User: A tryptophan sits in a loop of my target, the DUF1905 domain-containing protein from Methylophilus. How does my nanobody meet the surface around it?

Target: MDGLSYSFNDVIKLWVGSKSTWHYVSLPLAMSDEIHTLSQYHQTKRRGWGAVKVDVAVQGQQWQTSIFPAFEDGRYALFLKADIRKQLGIAAGSEIAVTLTLLW

Starting nanobody: EVQLVESGGGVVQPGRSLRLSCAASGFAFSKKFMHWVRQAPGKGLEWIGNIYTNGNTVYNPSLKSLVTISRDDSTNTLYLQMNSLRAEDTAIYYCAKLNFMEMFFNGDFSGDYWGKGTLVTVSS

Modelled complex:
Amino acid sequence: MDGLSYSFNDVIKLWVGSKSTWHYVSLPLAMSDEIHTLSQYHQTKRRGWGAVKVDVAVQGQQWQTSIFPAFEDGRYALFLKADIRKQLGIAAGSEIAVTLTLLW
Amino acid sequence: EVQLVESGGGVVQPGRSLRLSCAASGFAFSKKFMHWVRQAPGKGLEWIGNIYTNGNTVYNPSLKSLVTISRDDSTNTLYLQMNSLRAEDTAIYYCAKLNFMEMFFNGDFSGDYWGKGTLVTVSS
Repeated sequence: MDGLSYSFNDVIKLWVGSKSTWHYVSLPLAMSDEIHTLSQYHQTKRRGWGAVKVDVAVQGQQWQTSIFPAFEDGRYALFLKADIRKQLGIAAGSEIAVTLTLLW
Repeated sequence: EVQLVESGGGVVQPGRSLRLSCAASGFAFSKKFMHWVRQAPGKGLEWIGNIYTNGNTVYNPSLKSLVTISRDDSTNTLYLQMNSLRAEDTAIYYCAKLNFMEMFFNGDFSGDYWGKGTLVTVSS
């Protein structure tokens, strides 16, 4: 475990695209800026689009995924796949507490 | 009316540097992240990188050491600095305001607005 962990709360929102709909939460701006800065120093993996690999913990469940800087101001988005949402009983409008651990 | 107009292209020798500009009008440039994309002859579109409203940048990893993106919100101008140019950098260079999520998830480089492009030819 690489040791850098971040915690935040957000309300799950929807992004409706041309071919898909995605559930997401956004990381706070200051947290996003710190993660961006760290990712620039630890670019040993090609991720494209600024993706950062993380271990996610929500409601006692853990999984690995990537976050990426999806918003105009550089905030990162965490997308929540359907199987995870079903497992956790969460949906758009749910407030969740998220812990992320950076994986280099 | 939204307009993006690239300039600064031309013929350059290998190993040289070149700075491209993109003049933006018709939208709140300071509120939007902006992108550079290129297309080499006979190739698909290749994303170069973007710049966020706070000045943070993200680059295509294969190009990171060769390019720098900057913005000047007082003149609504986006810049691309390219160094140590090679023949494979020959391409039409576009500035764009892209729908990032469609680009990332669907591989669709169509965005809200694109410039007409500026040609850079790197040849001896």

Advisor: That tryptophan is target W49, numbering sequentially along each chain, and it meets the nanobody's framework, CDR2 and CDR3. CDR1 and CDR2 lie against target loop P69 to G74, while CDR3 reaches target strand residues W15, W22 and F79. All structures and outcomes here are computed, with no experimental confirmation. Each design is compared with the reference, the best nanobody so far.

User: Does Y52V in CDR2 improve recognition of the target?

Advisor: No, predicted recognition worsens. Nanobody Y52 rests against target P69, F71 and G74 and hydrogen-bonds to the P69 backbone. The valine design cannot be placed reliably, perhaps because its short side chain cannot span that loop.

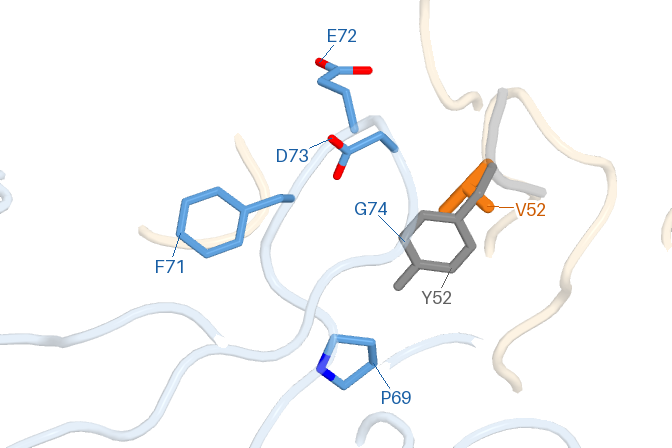
Y52V beside target P69 and F71, with the old side chain gray, the new one orange and target residues blue. Throughout, dashed lines are the polar contacts of just the one model drawn; a bond that most other predictions lack is treated as absent in the text.

User: Should Y52F go into affinity maturation?

Advisor: It is optional; predicted binding is about the same. Phenylalanine loses the hydrogen bond but lies against target P69, D73 and G74, suggesting that the ring matters more than the hydroxyl. The reference keeps tyrosine.

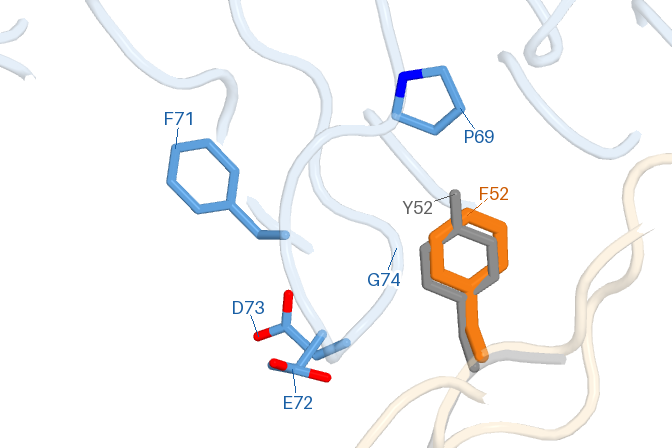
Y52F beside target P69, D73 and G74.

User: Does the F104I design hold the target more tightly?

Advisor: Yes, its predicted grip is far tighter. In CDR3, phenylalanine touches target W49 and F68, whereas isoleucine touches only W49. A compact hydrophobic side chain may fit more easily here, though the contacts alone do not explain the gain. This becomes the reference.

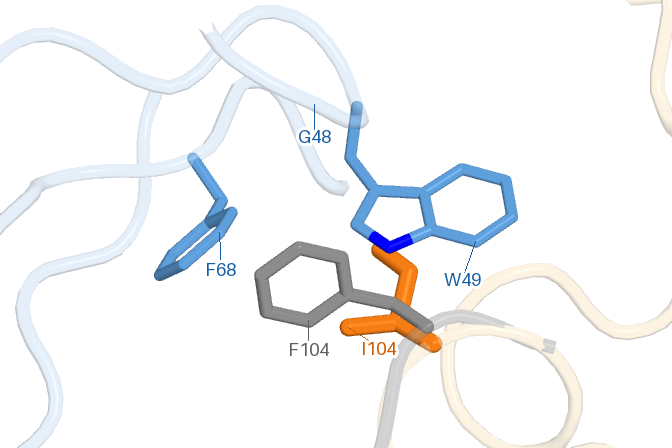
F104I beside target W49 and F68.

User: Do K32Y, V58I and F105W together improve recognition?

Advisor: No, predicted recognition worsens sharply. In the reference, nanobody K32 grazes target E72, nanobody V58 meets target W49 and G50, and nanobody F105 meets target W22 and F79. The new design has no dependable structure, and no single mutation can be blamed.

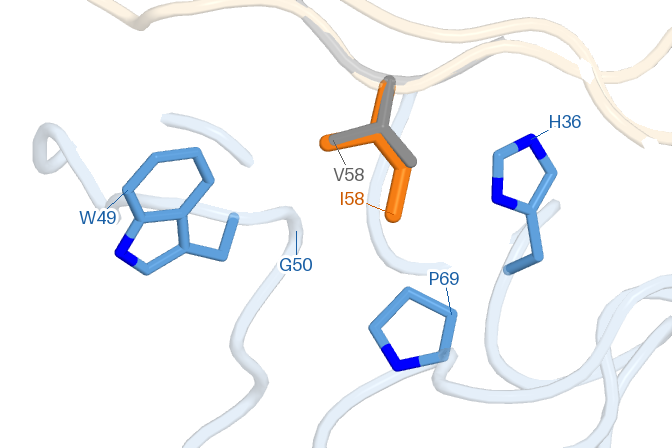
V58I, overlaid on the reference pose, beside target W49 and G50.

User: Should K31Y, Y52K and N106E go forward as a set?

Advisor: No; they are predicted to undermine binding severely. Beforehand, nanobody K31 skims target E72, nanobody Y52 covers the target's P69 loop, and nanobody N106 touches target K19. The new contacts are uncertain. Losing the ring could contribute, as with Y52V, but the effects cannot be separated.

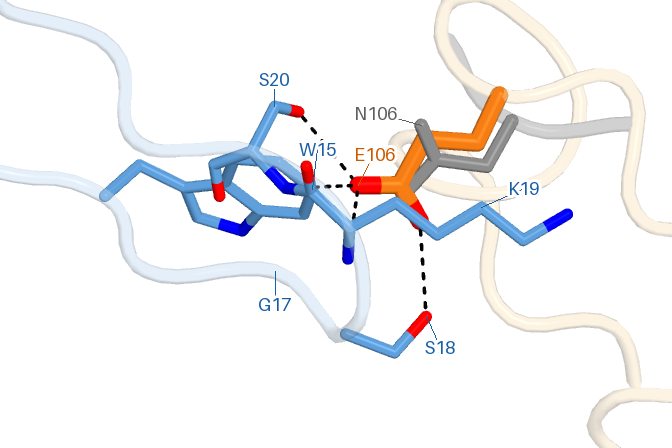
N106E beside target S18, K19 and S20.

User: Does K32Y alone give a tighter hold?

Advisor: No, the modelled grip loosens. Tyrosine in CDR1 presses against target E72, which lysine only brushes, but nanobody P61 loses contact with target G48. The added bulk may shift how the nanobody sits.

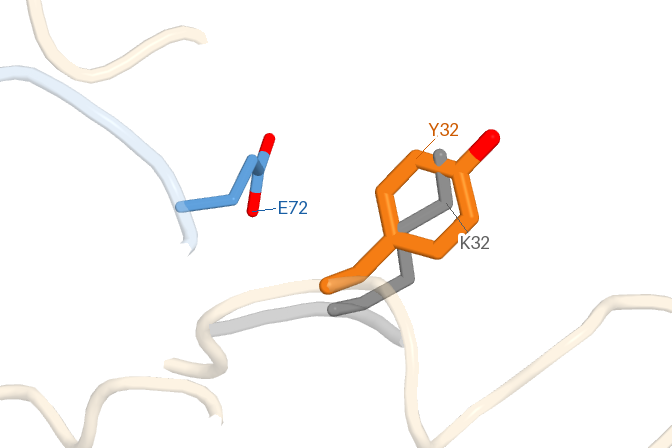
K32Y beside target E72.

User: Does F33W in CDR1 improve recognition?

Advisor: No; predicted recognition is essentially unaffected. Tryptophan retains phenylalanine's contacts with target F71 and E72, including the backbone hydrogen bond to E72, and adds target A70. The larger ring apparently offers little, and the reference stands.

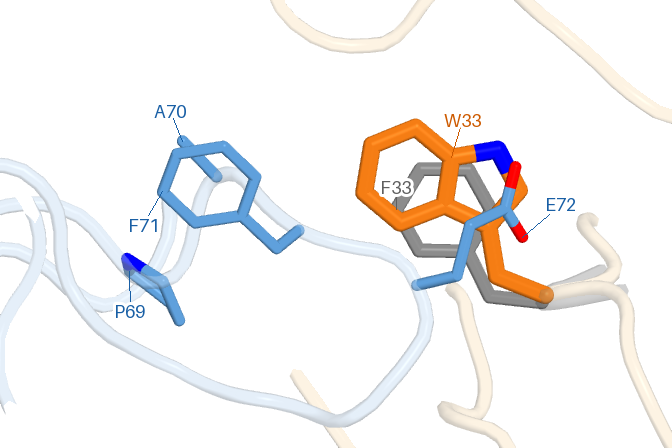
F33W beside target A70, F71 and E72.

User: Does I104R belong in affinity maturation?

Advisor: No; predicted binding falls steeply. Isoleucine lies against target W49, while the arginine design finds no reliable placement. A long, charged side chain probably suits this aromatic patch poorly.

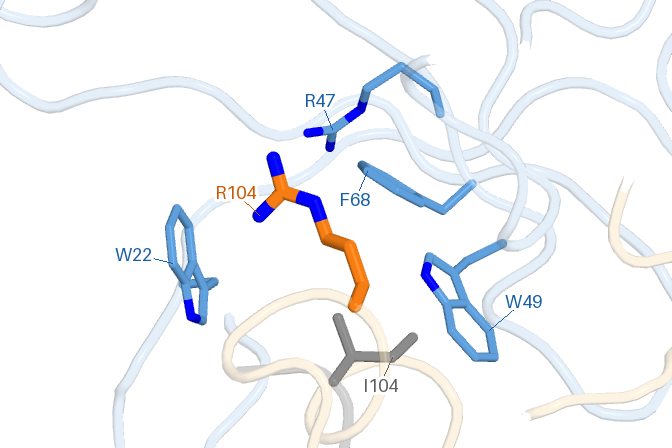
I104R beside target R47, W49 and F68.

User: Does the F33K design hold on more tightly?

Advisor: No, its expected grip is far looser. Phenylalanine contacts target F71 and E72, and lysine's contacts cannot be assigned with confidence. Although E72 is acidic, burying a charge next to F71 may cost more than any pairing returns.

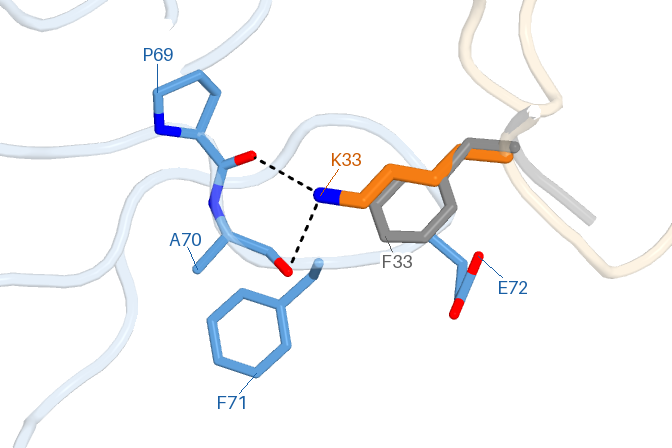
F33K beside target F71 and E72.

User: Does K32N confer better recognition?

Advisor: No; computed recognition hardly changes. Asparagine, like lysine, only grazes target E72, suggesting a peripheral position. Nanobody K97 loses its salt bridge to target E72 without evident cost. The reference stays.

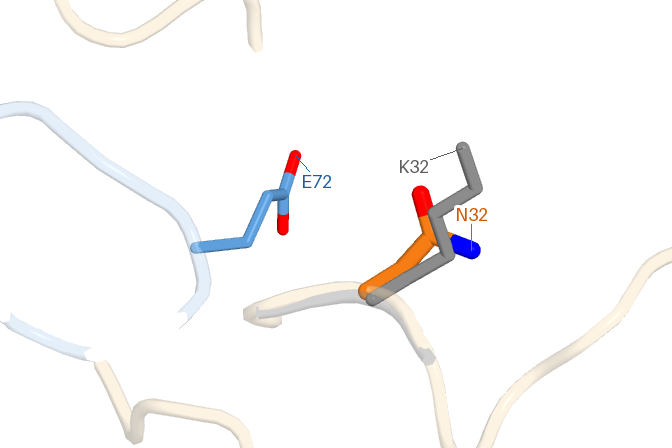
K32N beside target E72.

User: Should F105L in CDR3 go into affinity maturation?

Advisor: Yes; it is predicted to boost binding. Leucine keeps phenylalanine's contacts with target W22 and F79 and adds W15, so it may nestle better among these rings. Nanobody M101 also gains target F71 and nanobody I104 gains target A70, while nanobody E102 loses its packing against target S18. The reference now carries F104I and F105L.

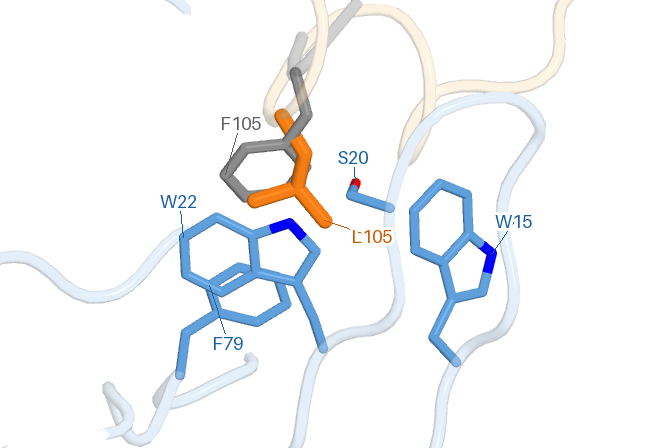
F105L beside target W15, W22 and F79.

User: Does Y52F tighten the hold of this reference?

Advisor: No, the predicted grip stays similar. The hydrogen bond to target P69 disappears, while the ring keeps its neighbours and adds target E72 and D73. These changes may offset each other, and tyrosine stays in the reference.

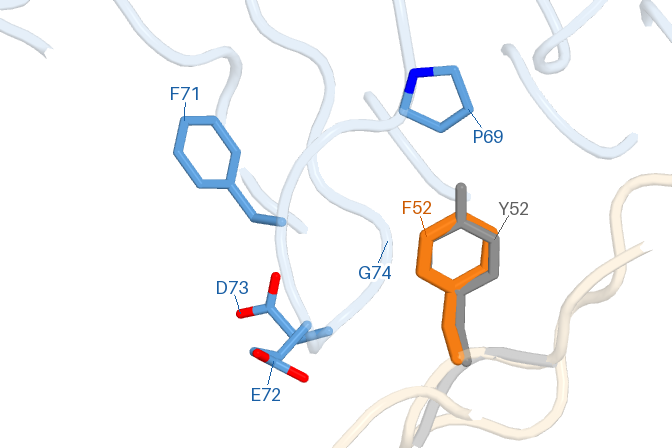
Y52F beside target P69, E72 and D73.

User: Does N56T in CDR2 improve recognition?

Advisor: No, modelled recognition is far worse. Both asparagine and threonine touch target H36, on a helix, so the contacts do not explain the loss. Threonine's branching near the backbone might strain the nanobody loop.

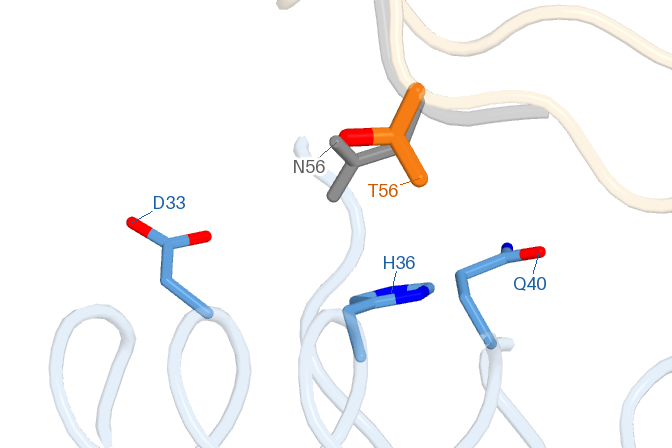
N56T beside target D33, H36 and Q40.

User: Should F33A, Y52F and F100L go forward together?

Advisor: Yes; the set strengthens predicted binding. Nanobody A33 gives up the ring's packing but keeps the backbone hydrogen bond to target E72. Nanobody F52 still covers the target's P69 loop, without the hydrogen bond. At CDR3 position 100, phenylalanine touches target W49, whereas leucine meets target A70, F71 and E72. Nanobody M101 also gains target Y24, and nanobody F109 gains target W49.

Leucine may use room that alanine frees, but neither mutation is examined alone, and Y52F by itself is neutral. All three join the reference.

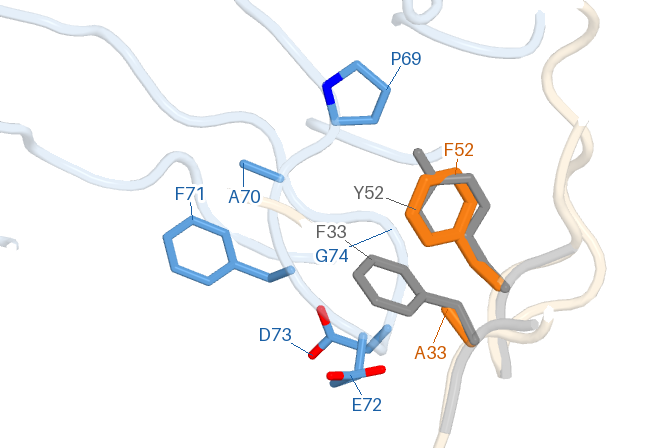
Y52F and F33A beside target P69, F71 and E72.

User: Does the L105Y design grip more tightly?

Advisor: No, its computed grip loosens greatly. Tyrosine keeps target W22 and F79 but misses W15, as phenylalanine does, suggesting that rings fit less well than leucine. Elsewhere, nanobody A33 replaces nanobody L100 in packing against target E72, and nanobody N106 gains a hydrogen bond to target S18.

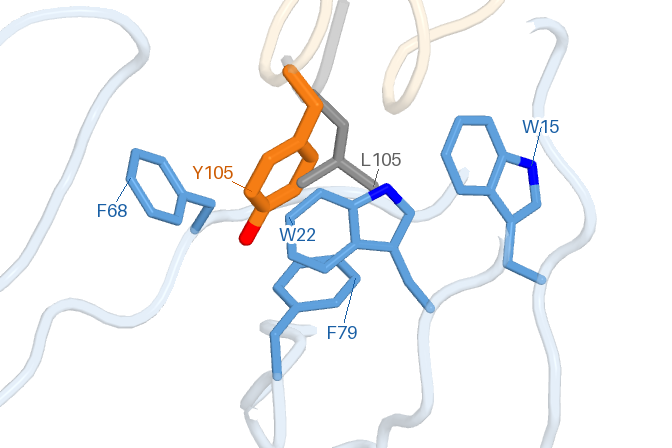
L105Y beside target W15, W22 and F79.

User: Does I104T improve recognition?

Advisor: No, predicted recognition drops sharply. In this reference, isoleucine touches target W49, F68 and A70, while threonine retains only F68. It is probably too small and polar to fill the space.

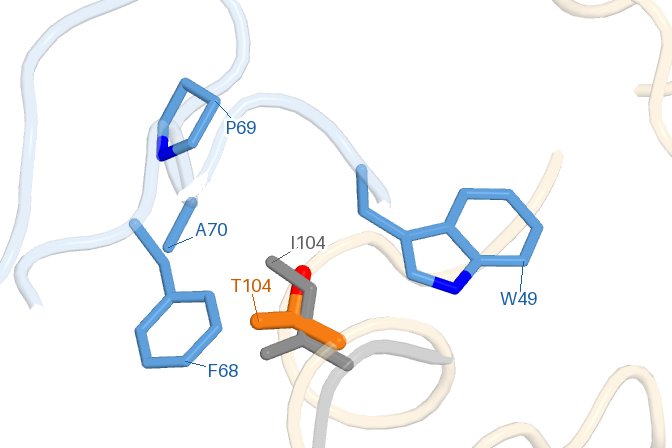
I104T beside target W49, F68 and A70.

User: Should I104F go into affinity maturation?

Advisor: No; restoring phenylalanine is expected to weaken binding greatly. It keeps isoleucine's partners and adds target P69. Nanobody F52 gains target D73, but nanobody P61 loses target R46. The ring may crowd the site, so touching more residues need not mean fitting better.

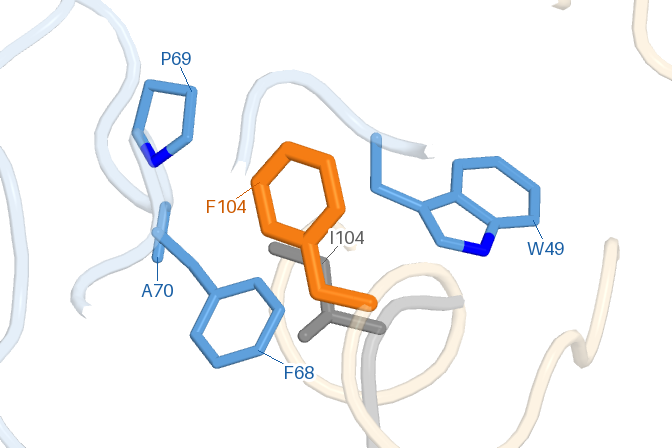
I104F beside target W49, F68 and P69.

User: Does M103I in CDR3 give a firmer hold?

Advisor: No, the predicted grip loosens. Both side chains contact target W49, but nanobody L100 loses target E72 as nanobody F52 gains target D73. Flexible, unbranched methionine may let the loop settle better.

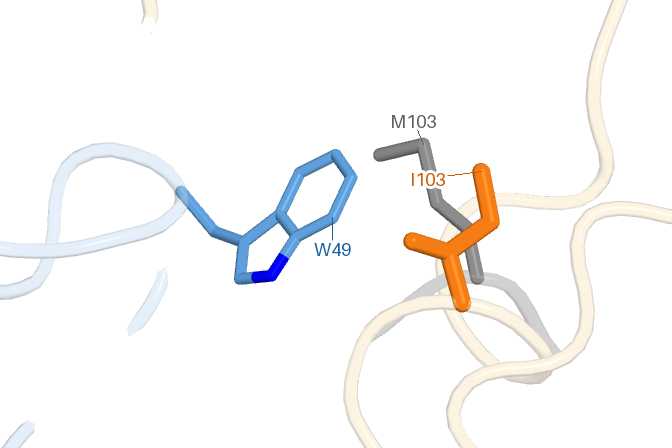
M103I beside target W49.

User: Which design is best overall?

Advisor: The one carrying F33A, Y52F, F100L, F104I and F105L. It is predicted to bind far better than the start, with a confidently modelled interface.

Its sequence: EVQLVESGGGVVQPGRSLRLSCAASGFAFSKKAMHWVRQAPGKGLEWIGNIFTNGNTVYNPSLKSLVTISRDDSTNTLYLQMNSLRAEDTAIYYCAKLNLMEMILNGDFSGDYWGKGTLVTVSS

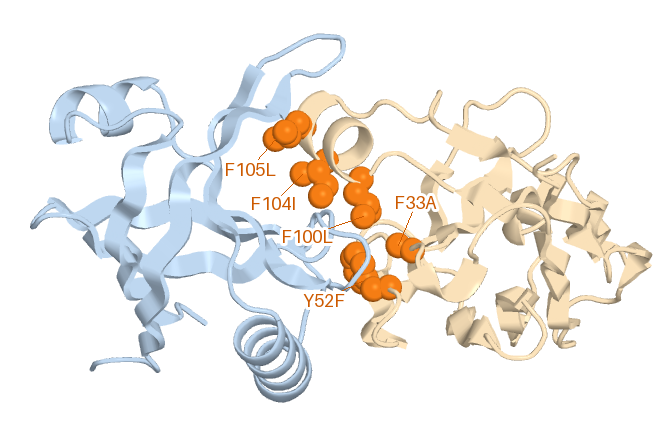
The whole complex, with the target pale blue, the nanobody pale orange and side chains that differ from the start as orange spheres.

User: What does this target want from a binder?

Advisor: The predictions favor aliphatic CDR3 side chains against the target's aromatic residues: isoleucine at 104 against W49 and F68, leucine at 105 among W15, W22 and F79, and methionine at 103 against W49.

Along the target's P69 to G74 loop, they favor a ring at nanobody position 52, with or without a hydroxyl. Nanobody position 33 supplies a backbone hydrogen bond to target E72, and alanine serves there when accompanied by nanobody L100 and F52. Asparagine is preferred to threonine at nanobody position 56, beside target H36.

On the nanobody, the predictions advise against phenylalanine, threonine or arginine at 104, tyrosine at 105 or 32, isoleucine at 103, valine at 52 and lysine at 33. Overall, they favor a close hydrophobic fit over added bulk.